# Substitutions in a minibinder against a molybdate transport system regulatory protein

The target is the molybdate transport system regulatory protein from Halomonas.

Target sequence: MTRTRHDRPTFQLRLVADRDVVLGPGKADLLAAIAREGSISAASRSLNMSYKKAWQLIETMNRHLPGEVIATSTGGSRRGGAHLTPLGEELLARYRTLQRRLDPEACDDARALLELITASGDD

Starting binder sequence: GYENYTEEEKAEVDEALDSFMANLFEKIKGYSKEEKRLLRQYLFGFSEEAKKLYNGKEIKDLIEEFIKTEGYSDKAKESFKANFKPILEQ

Predicted starting complex, target first:
């Protein structure tokens, strides 16, 4: 008998302030995509996210931080671009480090908790 | 619609959006962090409070002049404008 199509149990790391999710998996993915693509528009497209949504996520991060996470630039005659600021780079790097520490291969407590949830399985 | 654009057409839209925002931020680089934040909220229509702080006609004119003078294709212009619909329909 096949198992259900539910995703297996997992952890999501969220940094919350003033009832906002300041940083979570989606915002971290956006920062990484901007760093990779050099373009907020291209990054949003790679994540199947509207351009407006990408700016909303950036704005939420900026609101809770002492500076901006993204810098824009006027490249050549027609190229605009974007990259992470030093603050944005630090935010992403530290968030990814914490995510790795919650990996069940690296954290006994994380593994034990996930095993409690999956112990019964489907009939 | 936009979902049916070729990759080259989508890249043209990317360039238009990124270039507009970069040019706008250069024009306002002397603004405070809070003022820049409120302008972004106003541009995309996700704050009613921001609408009270900015001259909508002036911002609408900047958007329209940018896309009119940059020589983008009709498809790119259409998609670009759709991203600023709340402002352009005021």
């Amino acid at each position: 008998m096949t198992r259900t199509r539910h995703d297996r149990p997992t952890f999501q790391l969220r940094l919350v302030a003033d009832r906002d999710v300041v940083l979570g998996p989606g915002k971290a993915d956006l920062l990484a995509a901007i760093a990779r693509e050099g373009s907020i528009s291209a990054a949003s497209r790679s994540l199947n996210m509207s351009y407006k949504k990408a700016w909303q996520l950036i704005e939420t991060m900026n609101r809770h931080l002492p500076g901006e996470v993204i810098a824009t630039s006027t490249g050549g005659s027609r190229r605009g671009g974007a990259h992470l600021t030093p603050l944005g780079e630090e935010l992403l790097a530290r968030y990814r480090t914490l995510q790795r520490r919650l990996d069940p291969e690296a954290c006994d407590d994380a593994r034990a908790l996930l095993e409690l949830i999956t112990a019964s399985g489907d009939d | 619609g936009y979902e049916n654009y070729t990759e080259e057409e989508k890249a043209e839209v990317d360039e238009a959006l990124d270039s507009f925002m970069a040019n706008l931020f250069e024009k306002i680089k002397g603004y405070s962090k809070e003022e820049k934040r409120l302008l972004r909220q106003y541009l995309f229509g996700f704050s009613e409070e921001a609408k009270k702080l900015y001259n909508g006609k002036e911002i609408k004119d900047l958007i329209e002049e940018f896309i009119k003078t940059e020589g983008y294709s009709d498809k790119a212009k259409e998609s670009f404008k759709a991203n600023f619909k709340p402002i352009l329909e005021q």

All structures and binding outcomes here come from computational predictions, and none is measured.

## Trial 1: serine in place of Asp14

Serine replaces Asp14 in binder helix 1, which hydrogen-bonds to target Ser41, lies against Ala42 and forms a salt bridge with Arg45. When it comes to this substitution, predicted binding gets worse, and the starting design remains the running best. Ser14 keeps only the hydrogen bond, suggesting that the charge pairing and packing matter.

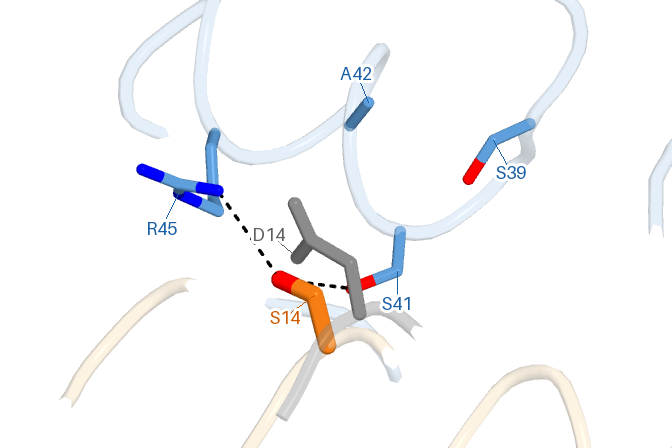
Serine (orange) in place of binder Asp14 (gray), with target Ser41, Ala42 and Arg45 (blue). Throughout, dashed lines are the polar contacts of just the one model drawn; the discussion ignores those that don't recur across predictions.

## Trial 2: aspartate in place of Glu15

Binder Glu15, which rests against target Arg78 from helix 1, is shortened to aspartate. In this variant, the binder's predicted hold is stronger, and the substitution is carried forward. Asp15 only grazes target Arg79 and Gly80, so the contacts do not explain the gain.

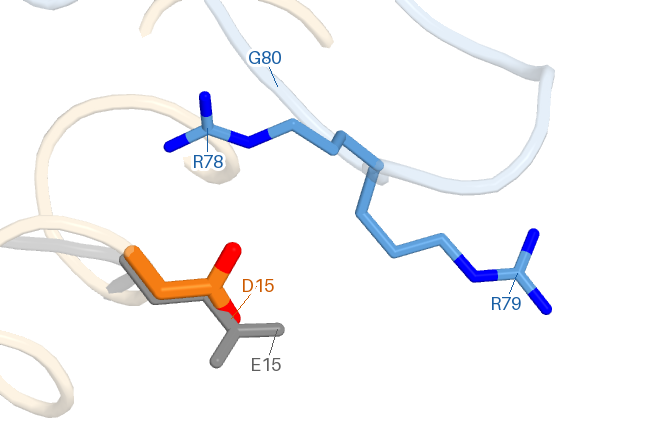
Aspartate in place of binder Glu15, with target Arg78, Arg79 and Gly80.

## Trial 3: glutamine in place of Asn83

Asn83 in binder helix 5, in faint contact with target Tyr51, becomes glutamine. Set against the running best, the variant is a weaker predicted binder and is dropped. Gln83 brushes target Lys52 instead, which offers no clear reason for the loss.

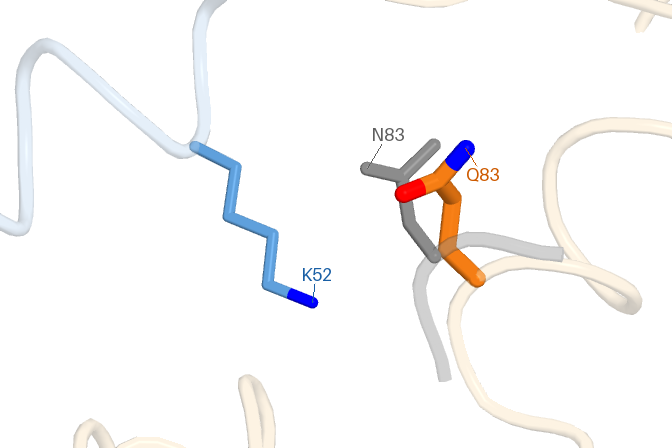
Glutamine in place of binder Asn83 near target Lys52, with the old binder laid onto the new pose.

## Trial 4: tyrosine in place of Asp18

Tyrosine replaces Asp18 in binder helix 1, which sits against target Ser39 and Gly80 and hydrogen-bonds to Ser39 and the backbone of Ile40 and Ser41. Once this substitution is made, the predicted interaction is severely undermined, so Asp18 stays. The variant cannot be placed reliably on the target. A bulky ring probably cannot stand in for a compact carboxylate accepting backbone hydrogen bonds at the start of a target helix.

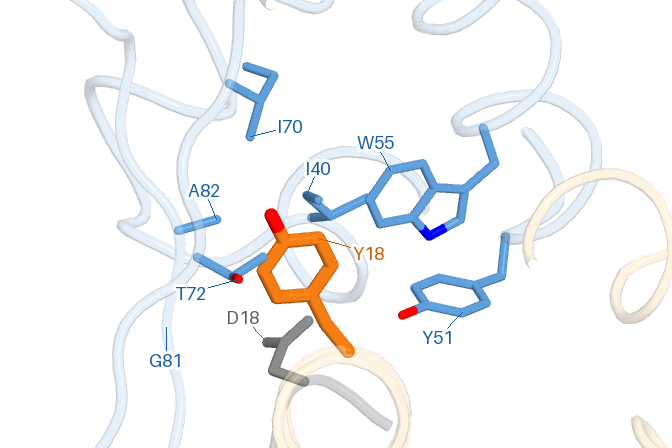
Tyrosine in place of binder Asp18, laid onto the earlier pose, with target Ile40, Tyr51, Trp55 and Gly81.

## Trial 5: phenylalanine in place of Asp14

Binder Asp14, the partner of target Ser41 and Arg45, becomes phenylalanine. Predicted affinity falls sharply, and the variant is dropped. The ring lies against target Ser41, Arg45 and Tyr51 but makes neither the hydrogen bond nor the salt bridge. As with serine, losing the charge is a likely cost.

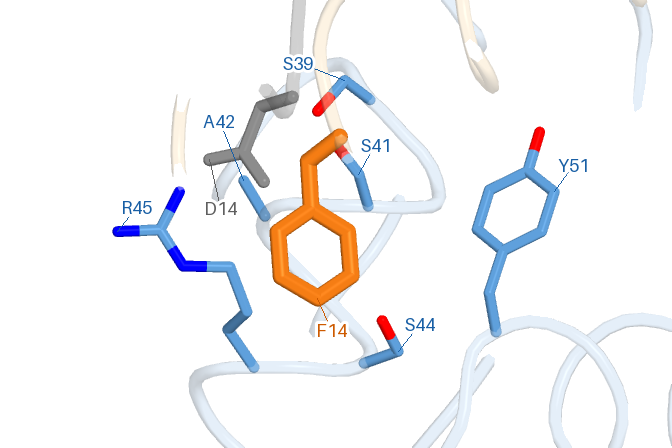
Phenylalanine in place of binder Asp14, with target Ser41, Arg45 and Tyr51.

## Trial 6: valine in place of Arg37

Valine replaces Arg37 in binder helix 2, which touches target Glu59 and lies near the like charge of Arg63. In the prediction, the variant looks neither better nor worse than the running best and is not kept. Val37 still touches Glu59; relief from repulsion may offset any lost attraction.

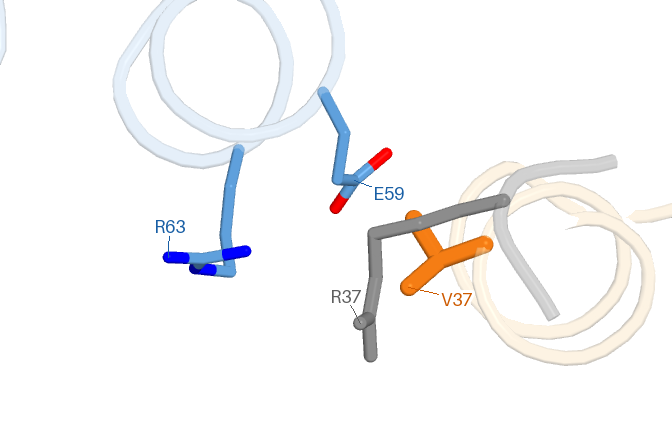
Valine in place of binder Arg37, with target Glu59 and Arg63.

## Trial 7: serine in place of Ala22, glutamate in place of Lys36, methionine in place of Phe44

Before these substitutions, binder Ala22 in helix 1 skims the target around Thr74. In helix 2, binder Lys36 grazes target Glu68, and binder Phe44 lies against target Tyr51, Lys52 and Trp55. With all three made, predicted binding gets much worse, and none is kept.

The pose shifts: Ser22 stays peripheral, Glu36 has no lasting contact, and Met44 misses target Trp55. Losing the aromatic ring may matter, but its effect is not isolated.

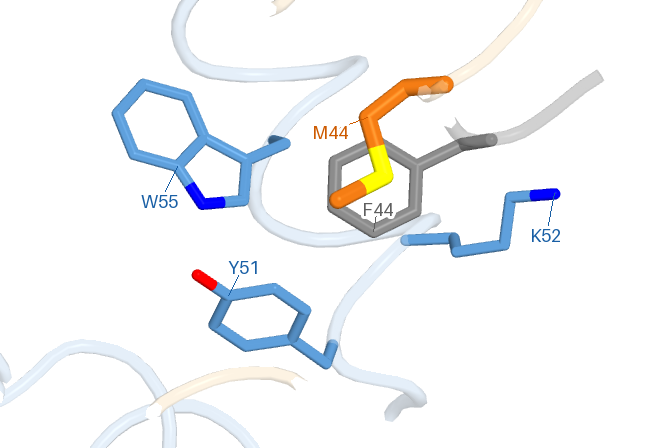
Methionine in place of binder Phe44, with target Tyr51, Lys52 and Trp55.

## Trial 8: lysine in place of Tyr31

Lysine replaces Tyr31, a binder loop residue without stable target contact. In this variant, the binder's modelled hold is stronger, making it the running best. Lys31 also lacks a stable contact, but binder Ala22 now meets target Ser73, and binder Glu70 gains a backbone hydrogen bond to target Arg78. The effect is presumably indirect.

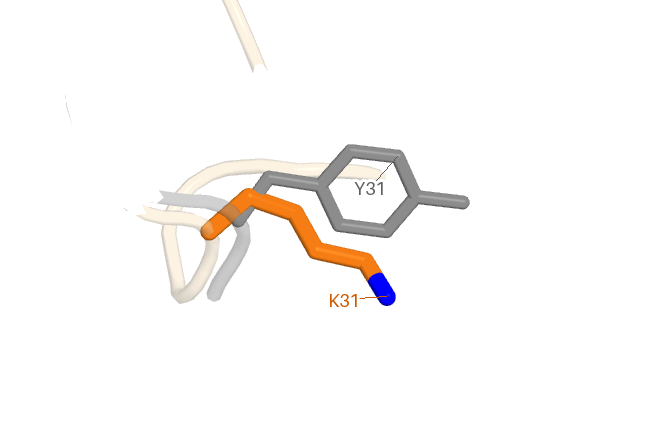
Lysine in place of binder Tyr31, with no target residue close enough to draw.

## Trial 9: alanine in place of Asp18

Binder Asp18, hydrogen-bonded to target Ser39, Ile40 and Ser41, is trimmed to alanine. Set against the running best, the variant is a far weaker predicted binder and is dropped. The binder shifts, Ala18 meets target Tyr51 and Arg79, and binder Asp14 loses target Ser41. The aspartate's hydrogen bonds appear to hold helix 1 in position.

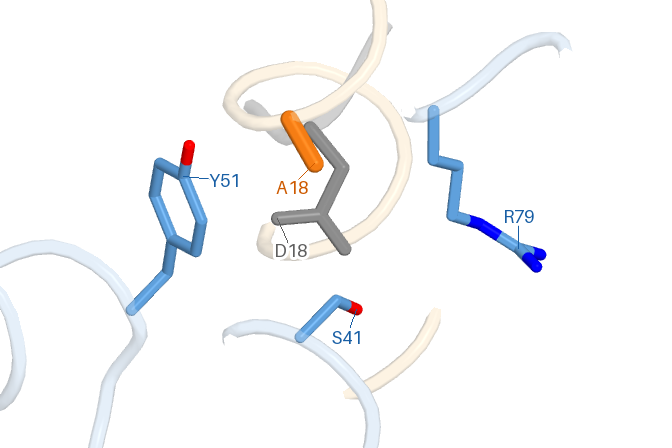
Alanine in place of binder Asp18 near target Ser41, Tyr51 and Arg79, with the old binder laid onto the new pose.

## Trial 10: tryptophan in place of Tyr72

Tryptophan replaces Tyr72, a binder loop residue that rests on target Arg78 and hydrogen-bonds to it. Once this is done, the computed interaction is greatly weakened, so Tyr72 stays. Trp72 finds no lasting contact, and binder Asp15, Asp18 and Glu70 lose hydrogen bonds to the target. Tyrosine's ring and hydroxyl may help steady the target's Arg78 loop.

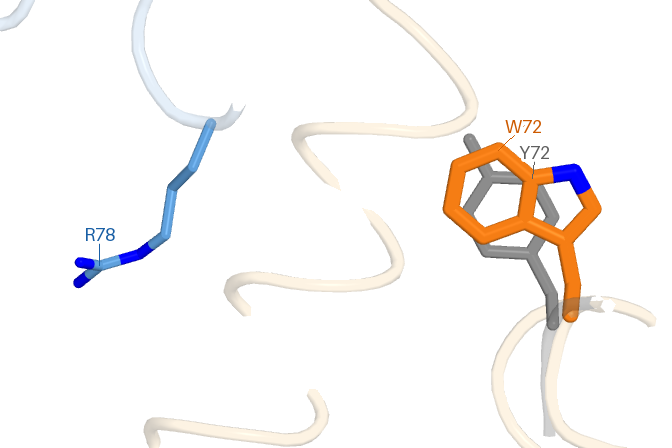
Tryptophan in place of binder Tyr72, with target Arg78.

## Trial 11: valine in place of Leu17, aspartate in place of Arg37, glutamate in place of Arg40

Binder Leu17 in helix 1 touches target Ser41 and Tyr51. In helix 2, binder Arg37 forms a salt bridge with target Glu59, and binder Arg40 with target Glu59 and Glu68. With all three replaced, predicted affinity drops steeply, and the set is discarded.

Val17 keeps its partners, Asp37 brushes target Asn62, and Glu40 hydrogen-bonds to Asn62 while lying against Glu59. Placing acids beside an acidic patch is plausibly costly, though no single substitution can be blamed.

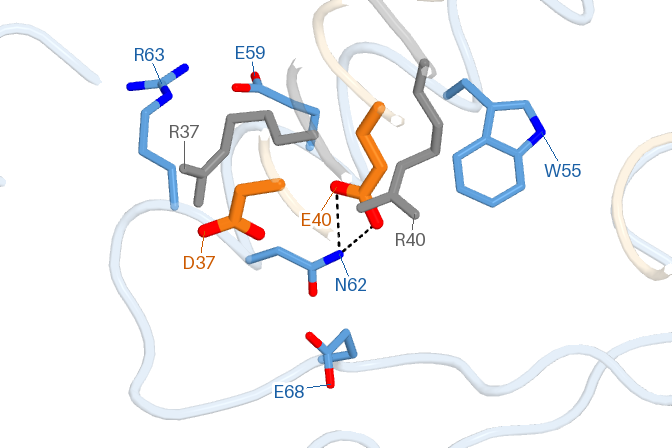
Glutamate in place of binder Arg40 and aspartate in place of Arg37, with target Glu59, Asn62 and Glu68.

## Trial 12: asparagine in place of Lys33

Asparagine replaces Lys33 in binder helix 2, which hydrogen-bonds to the backbone of target Asn62 and Leu65 and touches Gly67 and Glu68. The variant looks equivalent to the running best in predicted binding and is not kept. Asn33 only grazes Gly67 and Glu68, suggesting that lysine's hydrogen bonds bring little net benefit.

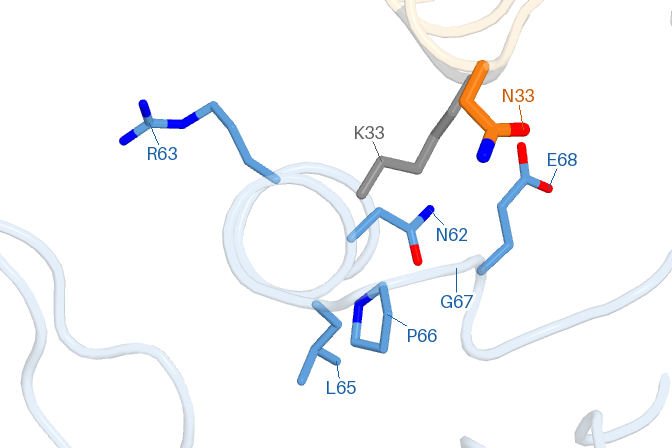
Asparagine in place of binder Lys33, with target Asn62, Leu65, Gly67 and Glu68.

## Trial 13: lysine in place of Leu17, valine in place of Ala22, lysine in place of Arg37

Binder Leu17 contacts target Ser41 and Tyr51, binder Ala22 meets target Ser73 and Thr74, and binder Arg37 pairs with target Glu59. With these three replaced, predicted binding gets much worse, and the running best stands. No reliable pose emerges, so contacts cannot explain the result. A charge at position 17 or crowding at position 22 could contribute.

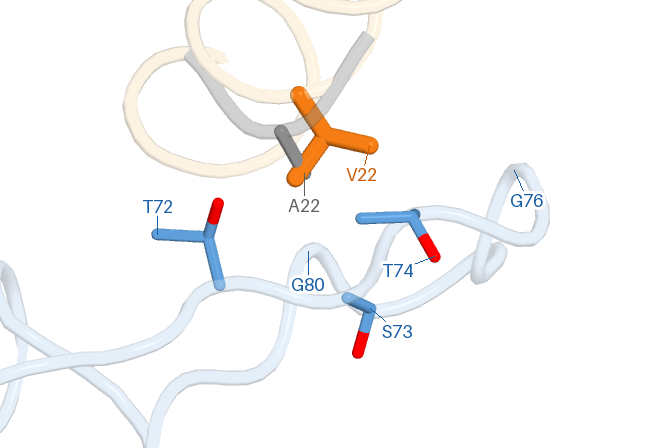
Valine in place of binder Ala22, with target Thr72, Ser73, Thr74 and Gly80.

## Trial 14: serine in place of Asp15

Serine replaces binder Asp15, which in the running best forms a salt bridge with target Arg78 and hydrogen-bonds to the Arg79 backbone. In this variant, the predicted hold is far weaker, so Asp15 stays. Ser15 bonds to the backbone of target Gly80 instead. An acid probably suits this arginine-bearing loop better than a neutral hydroxyl does.

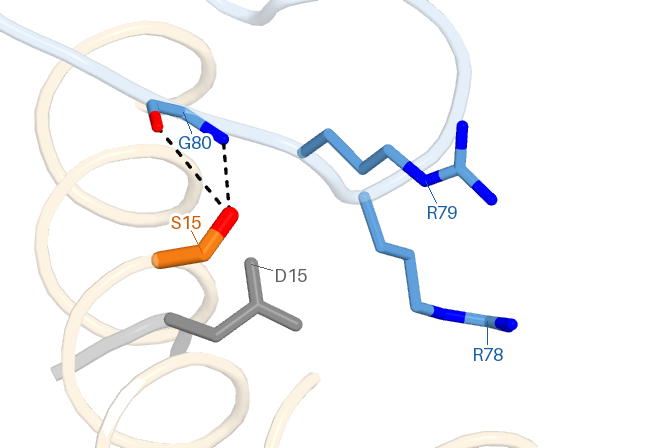
Serine in place of binder Asp15, with target Arg78, Arg79 and Gly80.

## Trial 15: leucine in place of Phe25, arginine in place of Lys33, valine in place of Arg40

Binder Phe25 in helix 1 touches target Trp55 and Thr72, and binder Lys33 bonds to the target backbone at Asn62 and Leu65. Binder Arg40 lies on target Trp55 and pairs with Glu59 and Glu68. Set against the running best, the triple variant is a stronger predicted binder, and all three substitutions are carried forward.

Leu25 keeps the same partners, and Val40 retains Trp55. Arg33 adds a hydrogen bond to the target Gly67 backbone and a salt bridge with Glu68, while binder Gln41 now hydrogen-bonds to Glu59. These contacts may compensate for the lost salt bridges, but the gain belongs to the set.

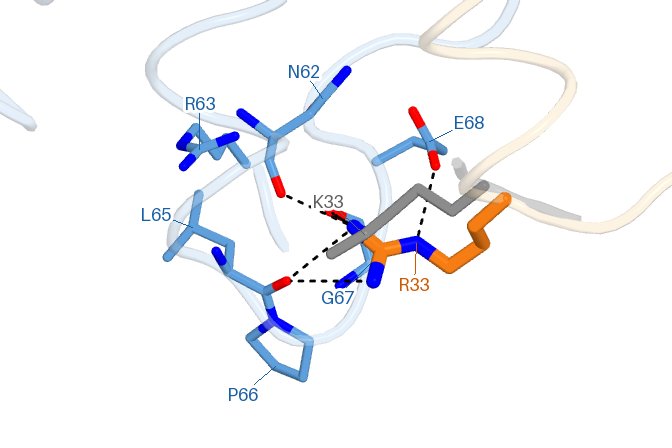
Arginine in place of binder Lys33, with target Asn62, Leu65, Gly67 and Glu68.

## Trial 16: glutamine in place of Asp18

Binder Asp18, still bonded to target Ser39, Ile40 and Ser41, becomes glutamine. Once this substitution is made, the predicted interaction is badly undermined, and the variant is dropped. Gln18 keeps Ser39 and Ile40 but trades the backbone of Ser41 for that of target Gly81. A longer, neutral amide seems a poor match for the helix end.

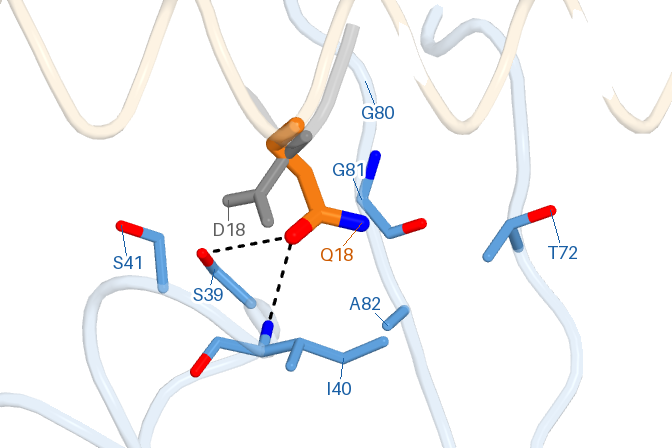
Glutamine in place of binder Asp18, with target Ser39, Ile40, Ser41 and Gly81.

## Trial 17: serine in place of Asp15, glutamate in place of Asp18, leucine in place of Val40

Binder Asp15 bonds to the target Arg79 backbone, binder Asp18 engages target Ser39 through Ser41, and binder Val40 touches target Trp55. Replacing all three sends predicted affinity far down, and none is kept.

Glu18 preserves the hydrogen bonds and Leu40 still meets Trp55, but Ser15 has no stable contact, and binder Tyr72 leaves target Arg78. Ser15 alone is costly in trial 14, so this result says little about Glu18 or Leu40.

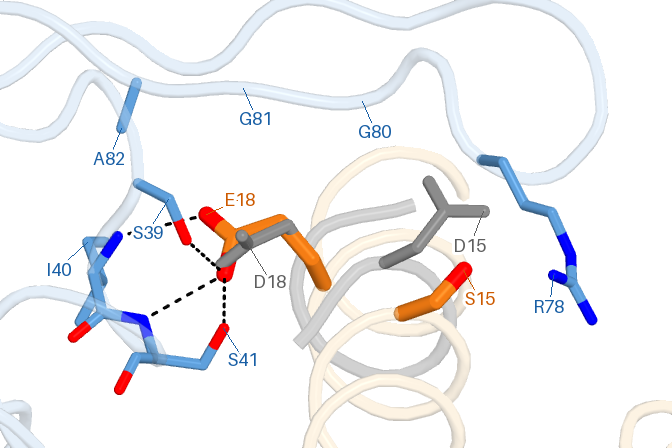
Glutamate in place of binder Asp18 and serine in place of Asp15, with target Ser39, Ile40, Ser41 and Arg78.

## Trial 18: asparagine in place of Arg37

Binder Arg37, now resting against target Glu59 and Arg63, becomes asparagine. The variant looks like neither a better nor a worse predicted binder, and Arg37 stays. Asn37 still touches Glu59, and binder Lys36 gains a salt bridge with target Glu68. Together with the valine result, this suggests a tolerant position.

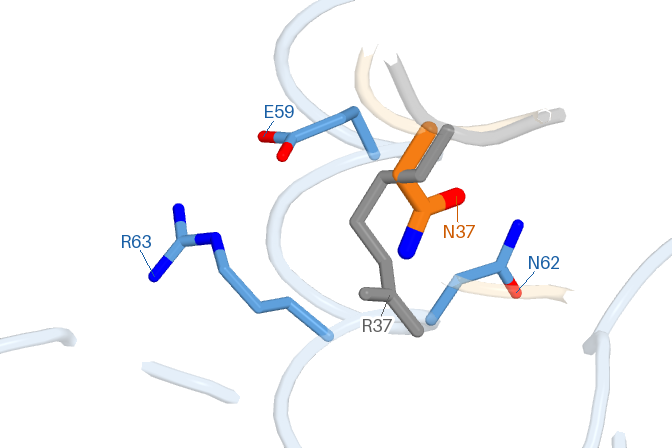
Asparagine in place of binder Arg37, with target Glu59, Asn62 and Arg63.

## Trial 19: tryptophan in place of Phe46

Tryptophan replaces Phe46, a binder loop residue lying against target Lys52, Trp55 and Gln56. Predicted binding stays about where it was, and the substitution is not kept. Trp46 meets the same residues, so the larger ring appears to fit without adding anything.

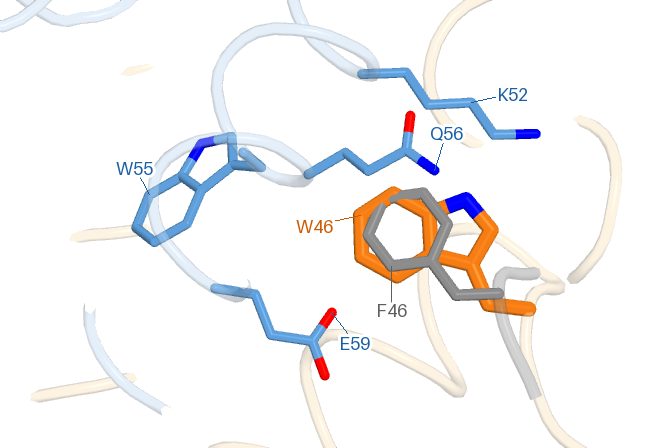
Tryptophan in place of binder Phe46, with target Lys52, Trp55 and Gln56.

## The final design

The overall best is the design from trial 15, predicted to bind far better than the start, with a confidently modelled interface. It carries aspartate in place of Glu15, leucine in place of Phe25, lysine in place of Tyr31, arginine in place of Lys33 and valine in place of Arg40.

Final binder sequence: GYENYTEEEKAEVDDALDSFMANLLEKIKGKSREEKRLLVQYLFGFSEEAKKLYNGKEIKDLIEEFIKTEGYSDKAKESFKANFKPILEQ

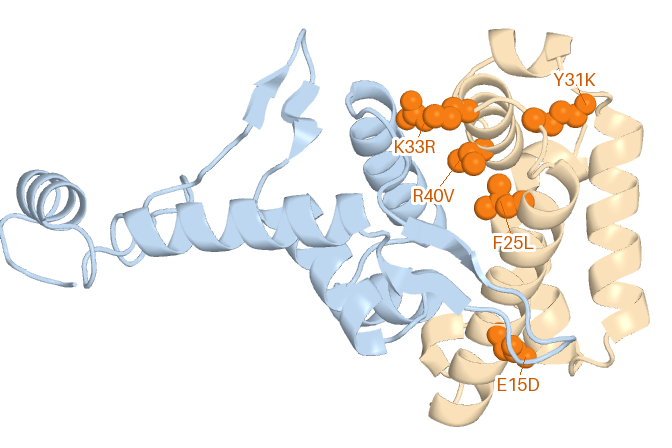
The final complex, with the target pale blue, the binder pale orange and the side chains that differ from the start as orange spheres.

## What this target wants from a binder

The predictions favor short acids along binder helix 1: Asp18 against the target helix end at Ser39 to Ser41, Asp14 paired with target Arg45, and Asp15 beside the target's Arg78 loop. That loop also prefers tyrosine to tryptophan at binder position 72.

Around target Tyr51 and Trp55, the favored design presents nonpolar side chains from binder Leu17, Met21, Leu25, Val40, Phe44 and Phe46, although their individual contributions are unresolved. Binder Arg33 and Gln41 supply polar partners for target Glu68 and Glu59. Binder position 37 tolerates valine or asparagine, position 46 accepts tryptophan, and Lys31 is favored without steady contact.

The predictions argue against neutral or bulky replacements for the three aspartates, even when some hydrogen bonds survive. More tentatively, because the evidence comes from combined substitutions, they disfavor acids facing target Glu59 and Glu68, losing the ring of binder Phe44, and adding charge at binder position 17 together with bulk at position 22.